# Sixteen rounds of edits to a nanobody against an HPt domain

The target is the HPt domain-containing protein from Eggerthia catenaformis.

Target sequence: MNKYEQHGINYQEAMNRFFQDEDLYVSFLKKFPNDPSYNELIHALNKHDFVHAFEAAHKLKGVTGNLSLKTLYSNVCILVEELRCQNNTDYDRLMKPITSSYLKIIDFIHTL

Starting nanobody, numbered sequentially along the chain shown: EVQLVESGGGLVQAGGSLRLSCVASGILDDNSILAWYRQPPGNERDWVATIDSKRTAYADSVKGRFTVSRDNAKNTLYLQMNSLEPEDTATYYCWDMGRDIWGQGTLVTVSS

The two are predicted to dock like this:
Amino acid sequence: MNKYEQHGINYQEAMNRFFQDEDLYVSFLKKFPNDPSYNELIHALNKHDFVHAFEAAHKLKGVTGNLSLKTLYSNVCILVEELRCQNNTDYDRLMKPITSSYLKIIDFIHTL
Amino acid sequence: EVQLVESGGGLVQAGGSLRLSCVASGILDDNSILAWYRQPPGNERDWVATIDSKRTAYADSVKGRFTVSRDNAKNTLYLQMNSLEPEDTATYYCWDMGRDIWGQGTLVTVSS
């Protein structure tokens, strides 16, 4: 298992999409820490602003899917559906795996 | 603001052909990386093809049957689909990878 797969990335999917060009993929991956969606999501949930929470989570889902961040993507998908349906649920509990996988991928990107 | 609009979807018999278009409202440049995705009914979006200024890449399931191209003068991304199979039935989306912008989708139905 290569270093990308060890950190929750679907590496074959990424390479298929990025012309088997690892340097190109890494260049897009390095932009991910600058994406504001995670912080916007945290801020919106703290204010109980579920409309903006949905928008931020949906953006985060898109960007994580585009970069093949499979673990974080999967966790965000669950939250997006709960917010879309306006379900009365424990969003703090859903955020725990999101925050954990987000921080892990940020740390990994900084090693590159 | 860049927007993407897909068109060209419809009903087609197995073995047939269809050409999808994706018109961008903004200017596509040499740094643009564009993609086609598809979402079969009841399933997740699957990657189909990626194109930049010089390179193309295809999912194994569509290689040899689908051709992605772009016309920067018309700000348009194309997907030529030949030898269509019922498994190709899906809503097809275009995506601007760098801007993280999706179109609204166009439905392709392939009948047996």

Every structure and every binding effect described here comes from computation; none of it has been measured in a laboratory.

1. The first mutant carries R55I, a replacement in CDR2 of the starting design, which is the first incumbent. It is predicted to be damaging. In the incumbent, the binder's R55 packs against the target's F19 and forms a salt bridge with the target's D21, both in a loop. The model gives no reliable placement for I55, so its new contacts are unknown. A likely reason for the loss is charge: isoleucine is greasy enough to suit F19 but has nothing to offer an aspartate. R55 stays.

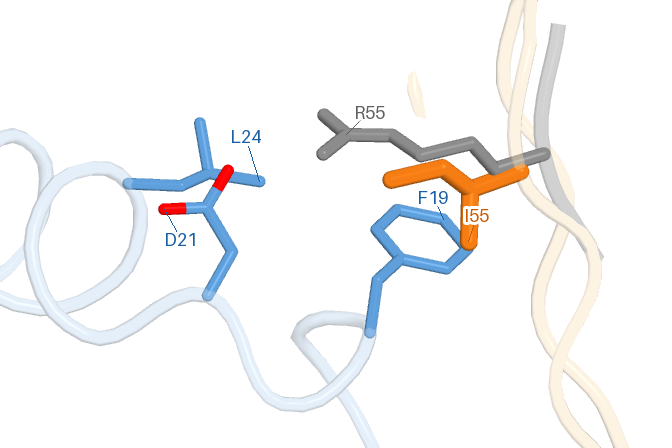
R55I laid onto the earlier design's pose, with the old side chain in gray, the new one in orange and the target's F19, D21 and L24 in blue. Throughout, dashed lines are the polar contacts of just the one model drawn; the description keeps to bonds found in a majority of the models.

2. Next comes M97V, in CDR3. The mutant scores about level with the incumbent, so the replacement is predicted to be tolerated. M97 sits against two target phenylalanines, F18 in a loop and F28 on a helix, and V97 still reaches both. The binder's D100 also picks up contact with the target's V63. Trading one aliphatic-like side chain for a smaller one apparently keeps enough of the greasy contact to break even. The incumbent keeps M97.

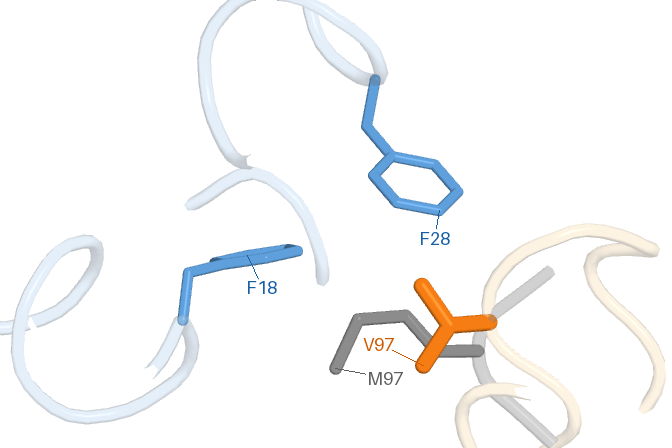
Close-up of M97V beside the target's F18 and F28.

3. The same position now receives an aromatic ring, M97F. This mutant is far superior by the score and becomes the incumbent. F97 keeps the contacts with the target's F18 and F28 and adds N66, a helical residue. Around it, the binder's Y37 exchanges a hydrogen bond to R17 for one to N66, E44 gains a salt bridge with K61, and D100 gives up its hydrogen bond to N66. The probable benefit is a large, flat, greasy side chain among aromatic neighbors, though the shifts elsewhere may contribute to the predicted gain.

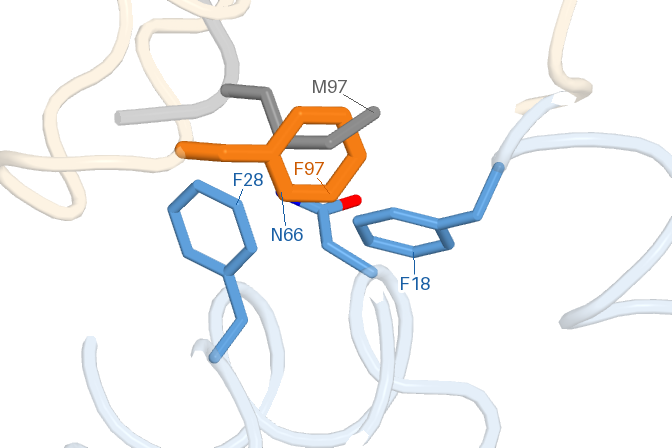
Close-up of M97F with the target's F18, F28 and N66.

4. Two replacements arrive together: I33V in CDR1 and G98D in CDR3. The pair is predicted to be strongly advantageous, and both are carried forward in a new incumbent. V33 touches the same helical target residues as I33 did, L24 and F28. The larger change in contacts is at position 98, where glycine made only slight contact with F28 and K31. D98 packs against F28, and its backbone hydrogen-bonds to K31. An acidic side chain near a lysine is also a sensible charge match, but the two replacements were not separated here, so neither can claim the gain.

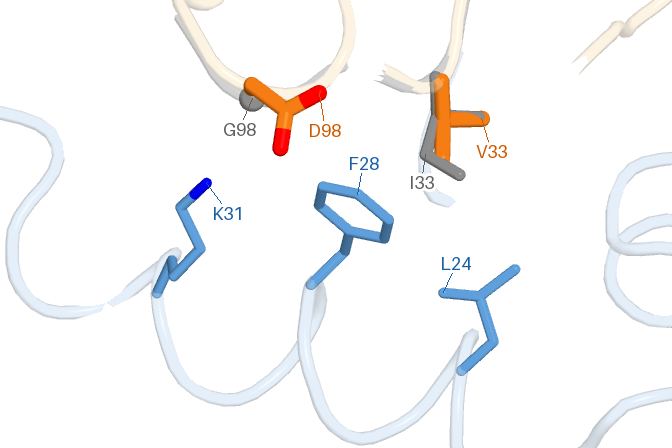
Close-up of I33V and G98D with the target's L24, F28 and K31.

5. D30S alters a CDR1 residue that has no steady contact with the target. The mutant and the incumbent are practically tied, so the replacement is predicted to be tolerated. S30 makes no steady contact either. Swapping a charged side chain for a small polar one probably matters little where the target is out of reach. D30 remains.

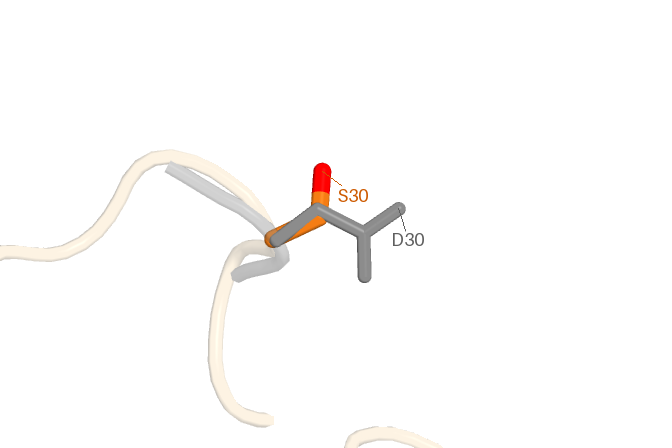
Close-up of D30S, where no target residue is close enough to be drawn.

6. T50F puts a bulky ring in CDR2. It is predicted to be severely damaging, and the incumbent stands. T50 is a small residue with two jobs: its side chain hydrogen-bonds to the backbone of the target's R17, and it packs against F19. The model cannot place F50 with confidence. Phenylalanine is much larger and has no hydroxyl group, so it cannot replace that hydrogen bond; lost polarity, excess size or both could explain the result.

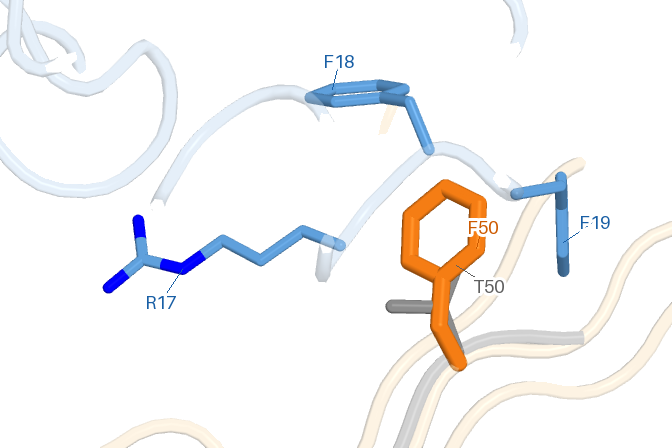
T50F laid onto the earlier design's pose, near the target's R17, F18 and F19.

7. Another CDR2 double mutant combines I51P with R55Y. By the score it is far inferior to the incumbent, which is kept. I51 has only marginal contact with the target's F19, whereas R55 both packs there and pairs with D21. Neither new residue has a trustworthy modelled position. Tyrosine could in principle suit F19, but it lacks arginine's positive charge; proline, for its part, restricts the backbone. Either could be responsible, and this mutant cannot say which.

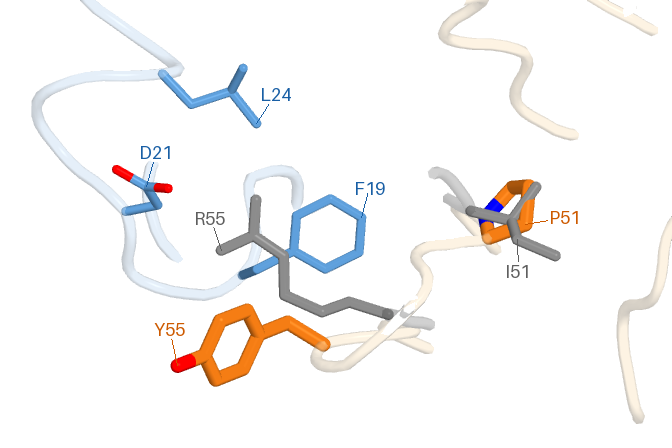
R55Y and I51P laid onto the earlier design's pose, near the target's F19, D21 and L24.

8. V33I and F97M are tried together, returning two positions to their starting residues while D98 stays. The result is predicted to be heavily damaging, so V33 and F97 are retained. I33 keeps the contacts with L24 and F28. M97 still meets F18 and F28 but no longer N66, and the hydrogen bonds from Y37 to N66 and from the D98 backbone to K31 disappear, as does D100's contact with V63. The loss of the aromatic ring at 97 is a plausible cause, in keeping with the earlier gain from M97F, but the pairing leaves a share for position 33 open.

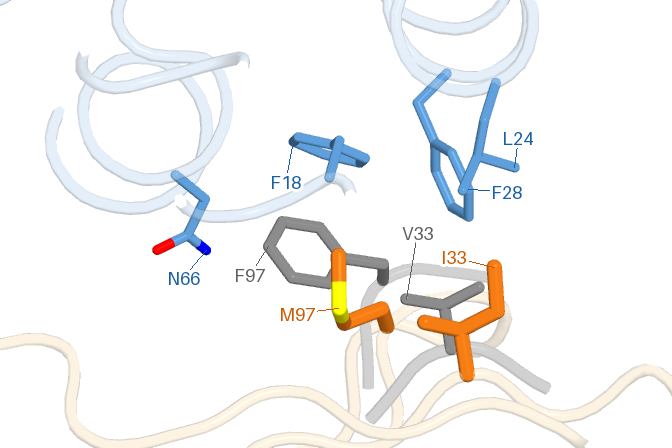
Close-up of F97M and V33I with the target's F18, L24, F28 and N66.

9. F97Q tests a polar side chain at the same CDR3 position, this time alone. The mutant falls far below the incumbent in the predictions, and F97 stays. Q97 still touches the target's F18 and F28 but loses N66. Glutamine is of fair length, so reach alone seems a poor explanation; more likely, its polar amide is a weak partner for two phenylalanines compared with an aromatic ring.

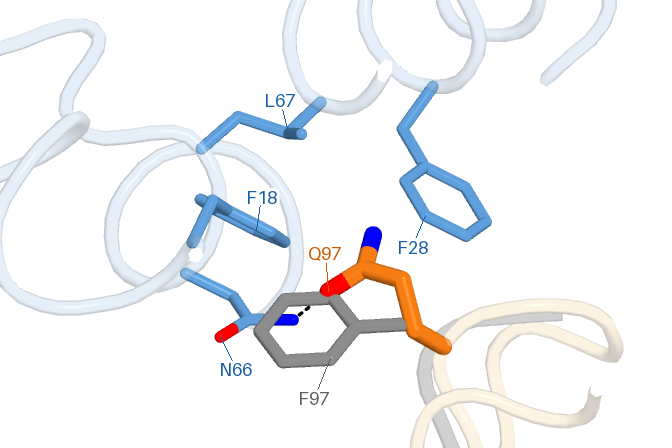
Close-up of F97Q with the target's F18, F28, N66 and L67.

10. D100N changes a CDR3 aspartate to its uncharged near-twin. The mutant is superior by the score and takes over as the incumbent. D100 packs against the target's V63 but lies close to D35, a loop residue of like charge. N100 keeps the V63 contact and hydrogen-bonds to D35. F97 also gains contact with L67, while the D98 backbone loses its hydrogen bond to K31. Relief of the repulsion between two acids is the simplest explanation for the predicted improvement.

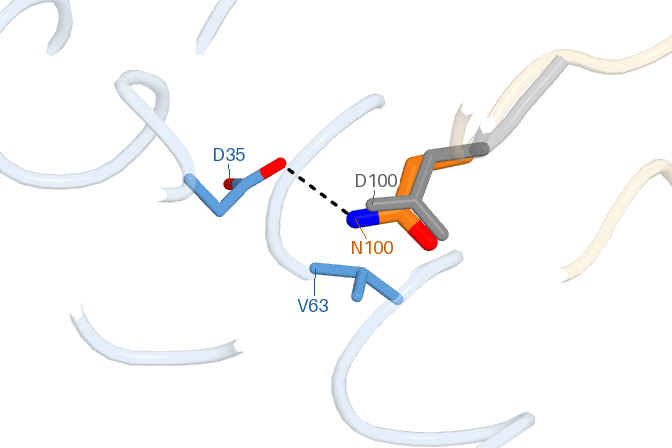
Close-up of D100N with the target's D35 and V63.

11. D52G strips a CDR2 residue of its side chain. The outcome is a near tie, so the change is predicted to be tolerated, and D52 stays. D52 packs against the target's F19; G52 hardly reaches it. This contact therefore seems to add little, perhaps because an acidic side chain has no strong attraction to a phenylalanine.

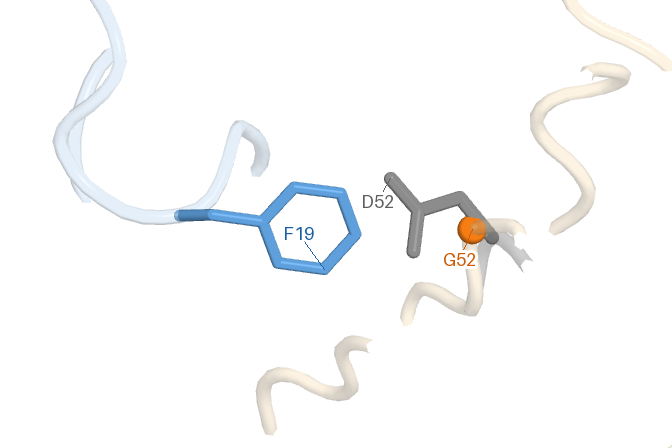
Close-up of D52G beside the target's F19.

12. D52N keeps the size at that position and removes the charge. Once more there is no real difference by the score, and the incumbent is unchanged. N52 packs against F19 just as D52 does. Neither the negative charge nor, judging by the glycine mutant, the side chain itself appears important here.

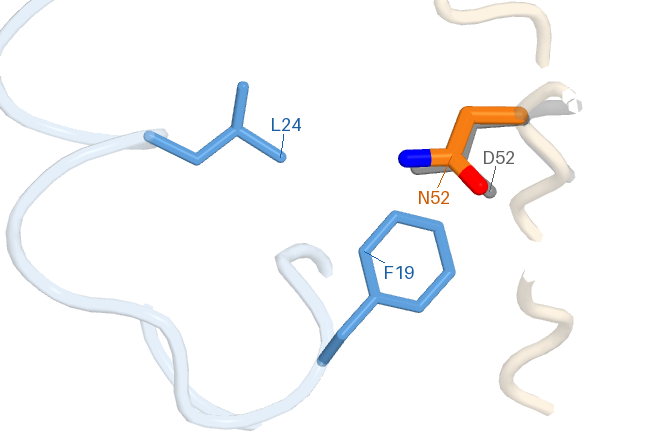
Close-up of D52N with the target's F19 and L24.

13. R55W brings a large aromatic residue to CDR2. It is predicted to be profoundly damaging, and R55 is kept. The incumbent's arginine packs against F19 and forms its salt bridge with D21, whereas W55 has no dependable modelled placement. Tryptophan might be expected to like F19, but it carries no positive charge for D21, the same shortcoming as isoleucine and tyrosine.

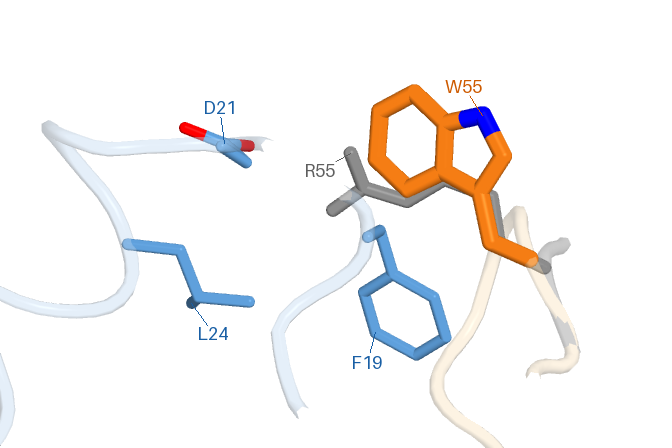
R55W laid onto the earlier design's pose, near the target's F19, D21 and L24.

14. N100T revisits the CDR3 position beside D35. The mutant performs on a par with the incumbent, which keeps N100. T100 retains the contact with the target's V63 but not the hydrogen bond to D35. That bond may thus be worth little in the predictions; threonine, like asparagine, is uncharged and avoids repelling the acid.

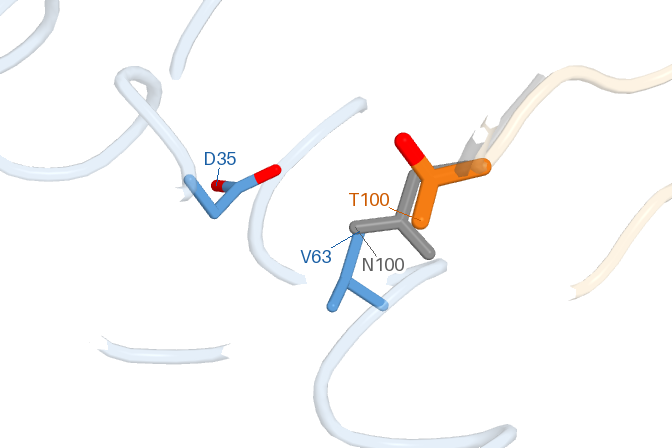
Close-up of N100T with the target's D35 and V63.

15. F97A cuts the CDR3 ring back to a methyl group. The mutant is far inferior by the score, and F97 remains. F97 spans the target's F18, F28, N66 and L67; A97 retains only F28. The binder's W95 also loses contact with V63, although E44 no longer sits close to the like-charged E81. Lost greasy surface is the natural explanation for the predicted drop.

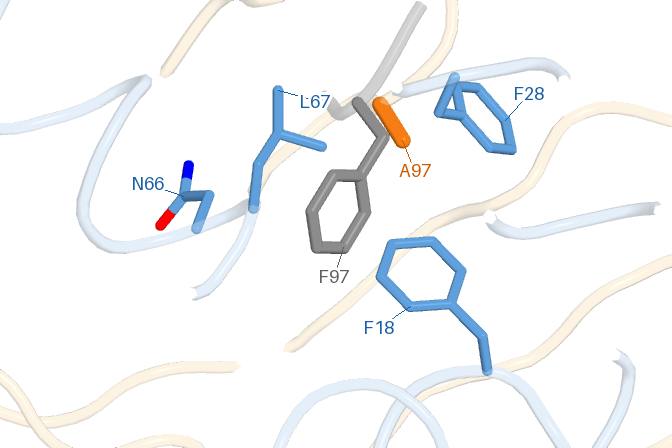
Close-up of F97A with the target's F18, F28, N66 and L67.

16. The last mutant, N100F, places a ring beside D35. It comes out about even with the incumbent, so the replacement is predicted to be tolerated but is not adopted. N100 hydrogen-bonds to D35 and packs against V63. F100 touches K31, F32, D35, V63 and L67, yet D98 loses its salt bridge with K31. The broader contact may be offset by that loss.

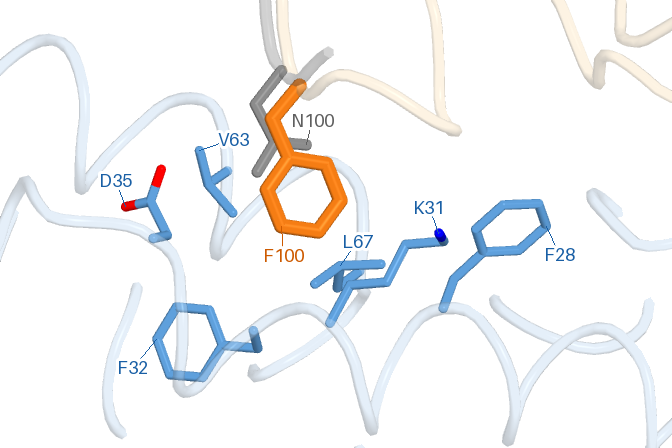
Close-up of N100F with the target's F28, K31, F32, D35, V63 and L67.

The overall best is the mutant from the tenth round, which differs from the start by I33V, M97F, G98D and D100N and is predicted to be far superior to it.

Final sequence: EVQLVESGGGLVQAGGSLRLSCVASGILDDNSVLAWYRQPPGNERDWVATIDSKRTAYADSVKGRFTVSRDNAKNTLYLQMNSLEPEDTATYYCWDFDRNIWGQGTLVTVSS

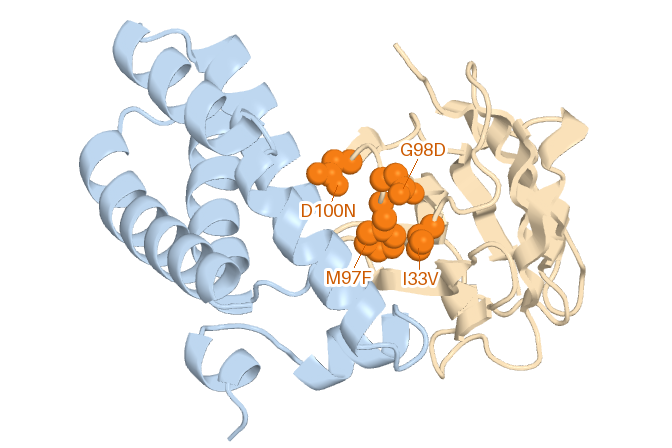
The whole final complex, with the target in pale blue, the binder in pale orange and the side chains that differ from the start as orange spheres.

What this target wants, as far as the predictions go, is first an aromatic side chain at binder position 97, set among F18, F28, N66 and L67. Phenylalanine is favored there; alanine and glutamine are strongly disfavored, and methionine and valine looked equivalent only in the starting design. Position 55 calls for arginine, which can both pack against F19 and pair with D21; every uncharged substitute scored worse, though tyrosine was tested only alongside I51P. Position 50 favors small, hydrogen-bonding threonine over bulky phenylalanine, the only alternative tried.

At position 100, the predictions favor avoiding a negative charge near D35. Asparagine, threonine and phenylalanine score about alike, so the exact side chain matters less. Valine at 33 and aspartate at 98 came in together: a small greasy residue facing L24 and F28, and an acid near K31, are reasonable choices, but their separate worth is unsettled. Positions 30 and 52 tolerate the changes tried and offer room for adjustment. Y37, W47 and W95 also contact the target, but they were never varied, so their importance remains an open question.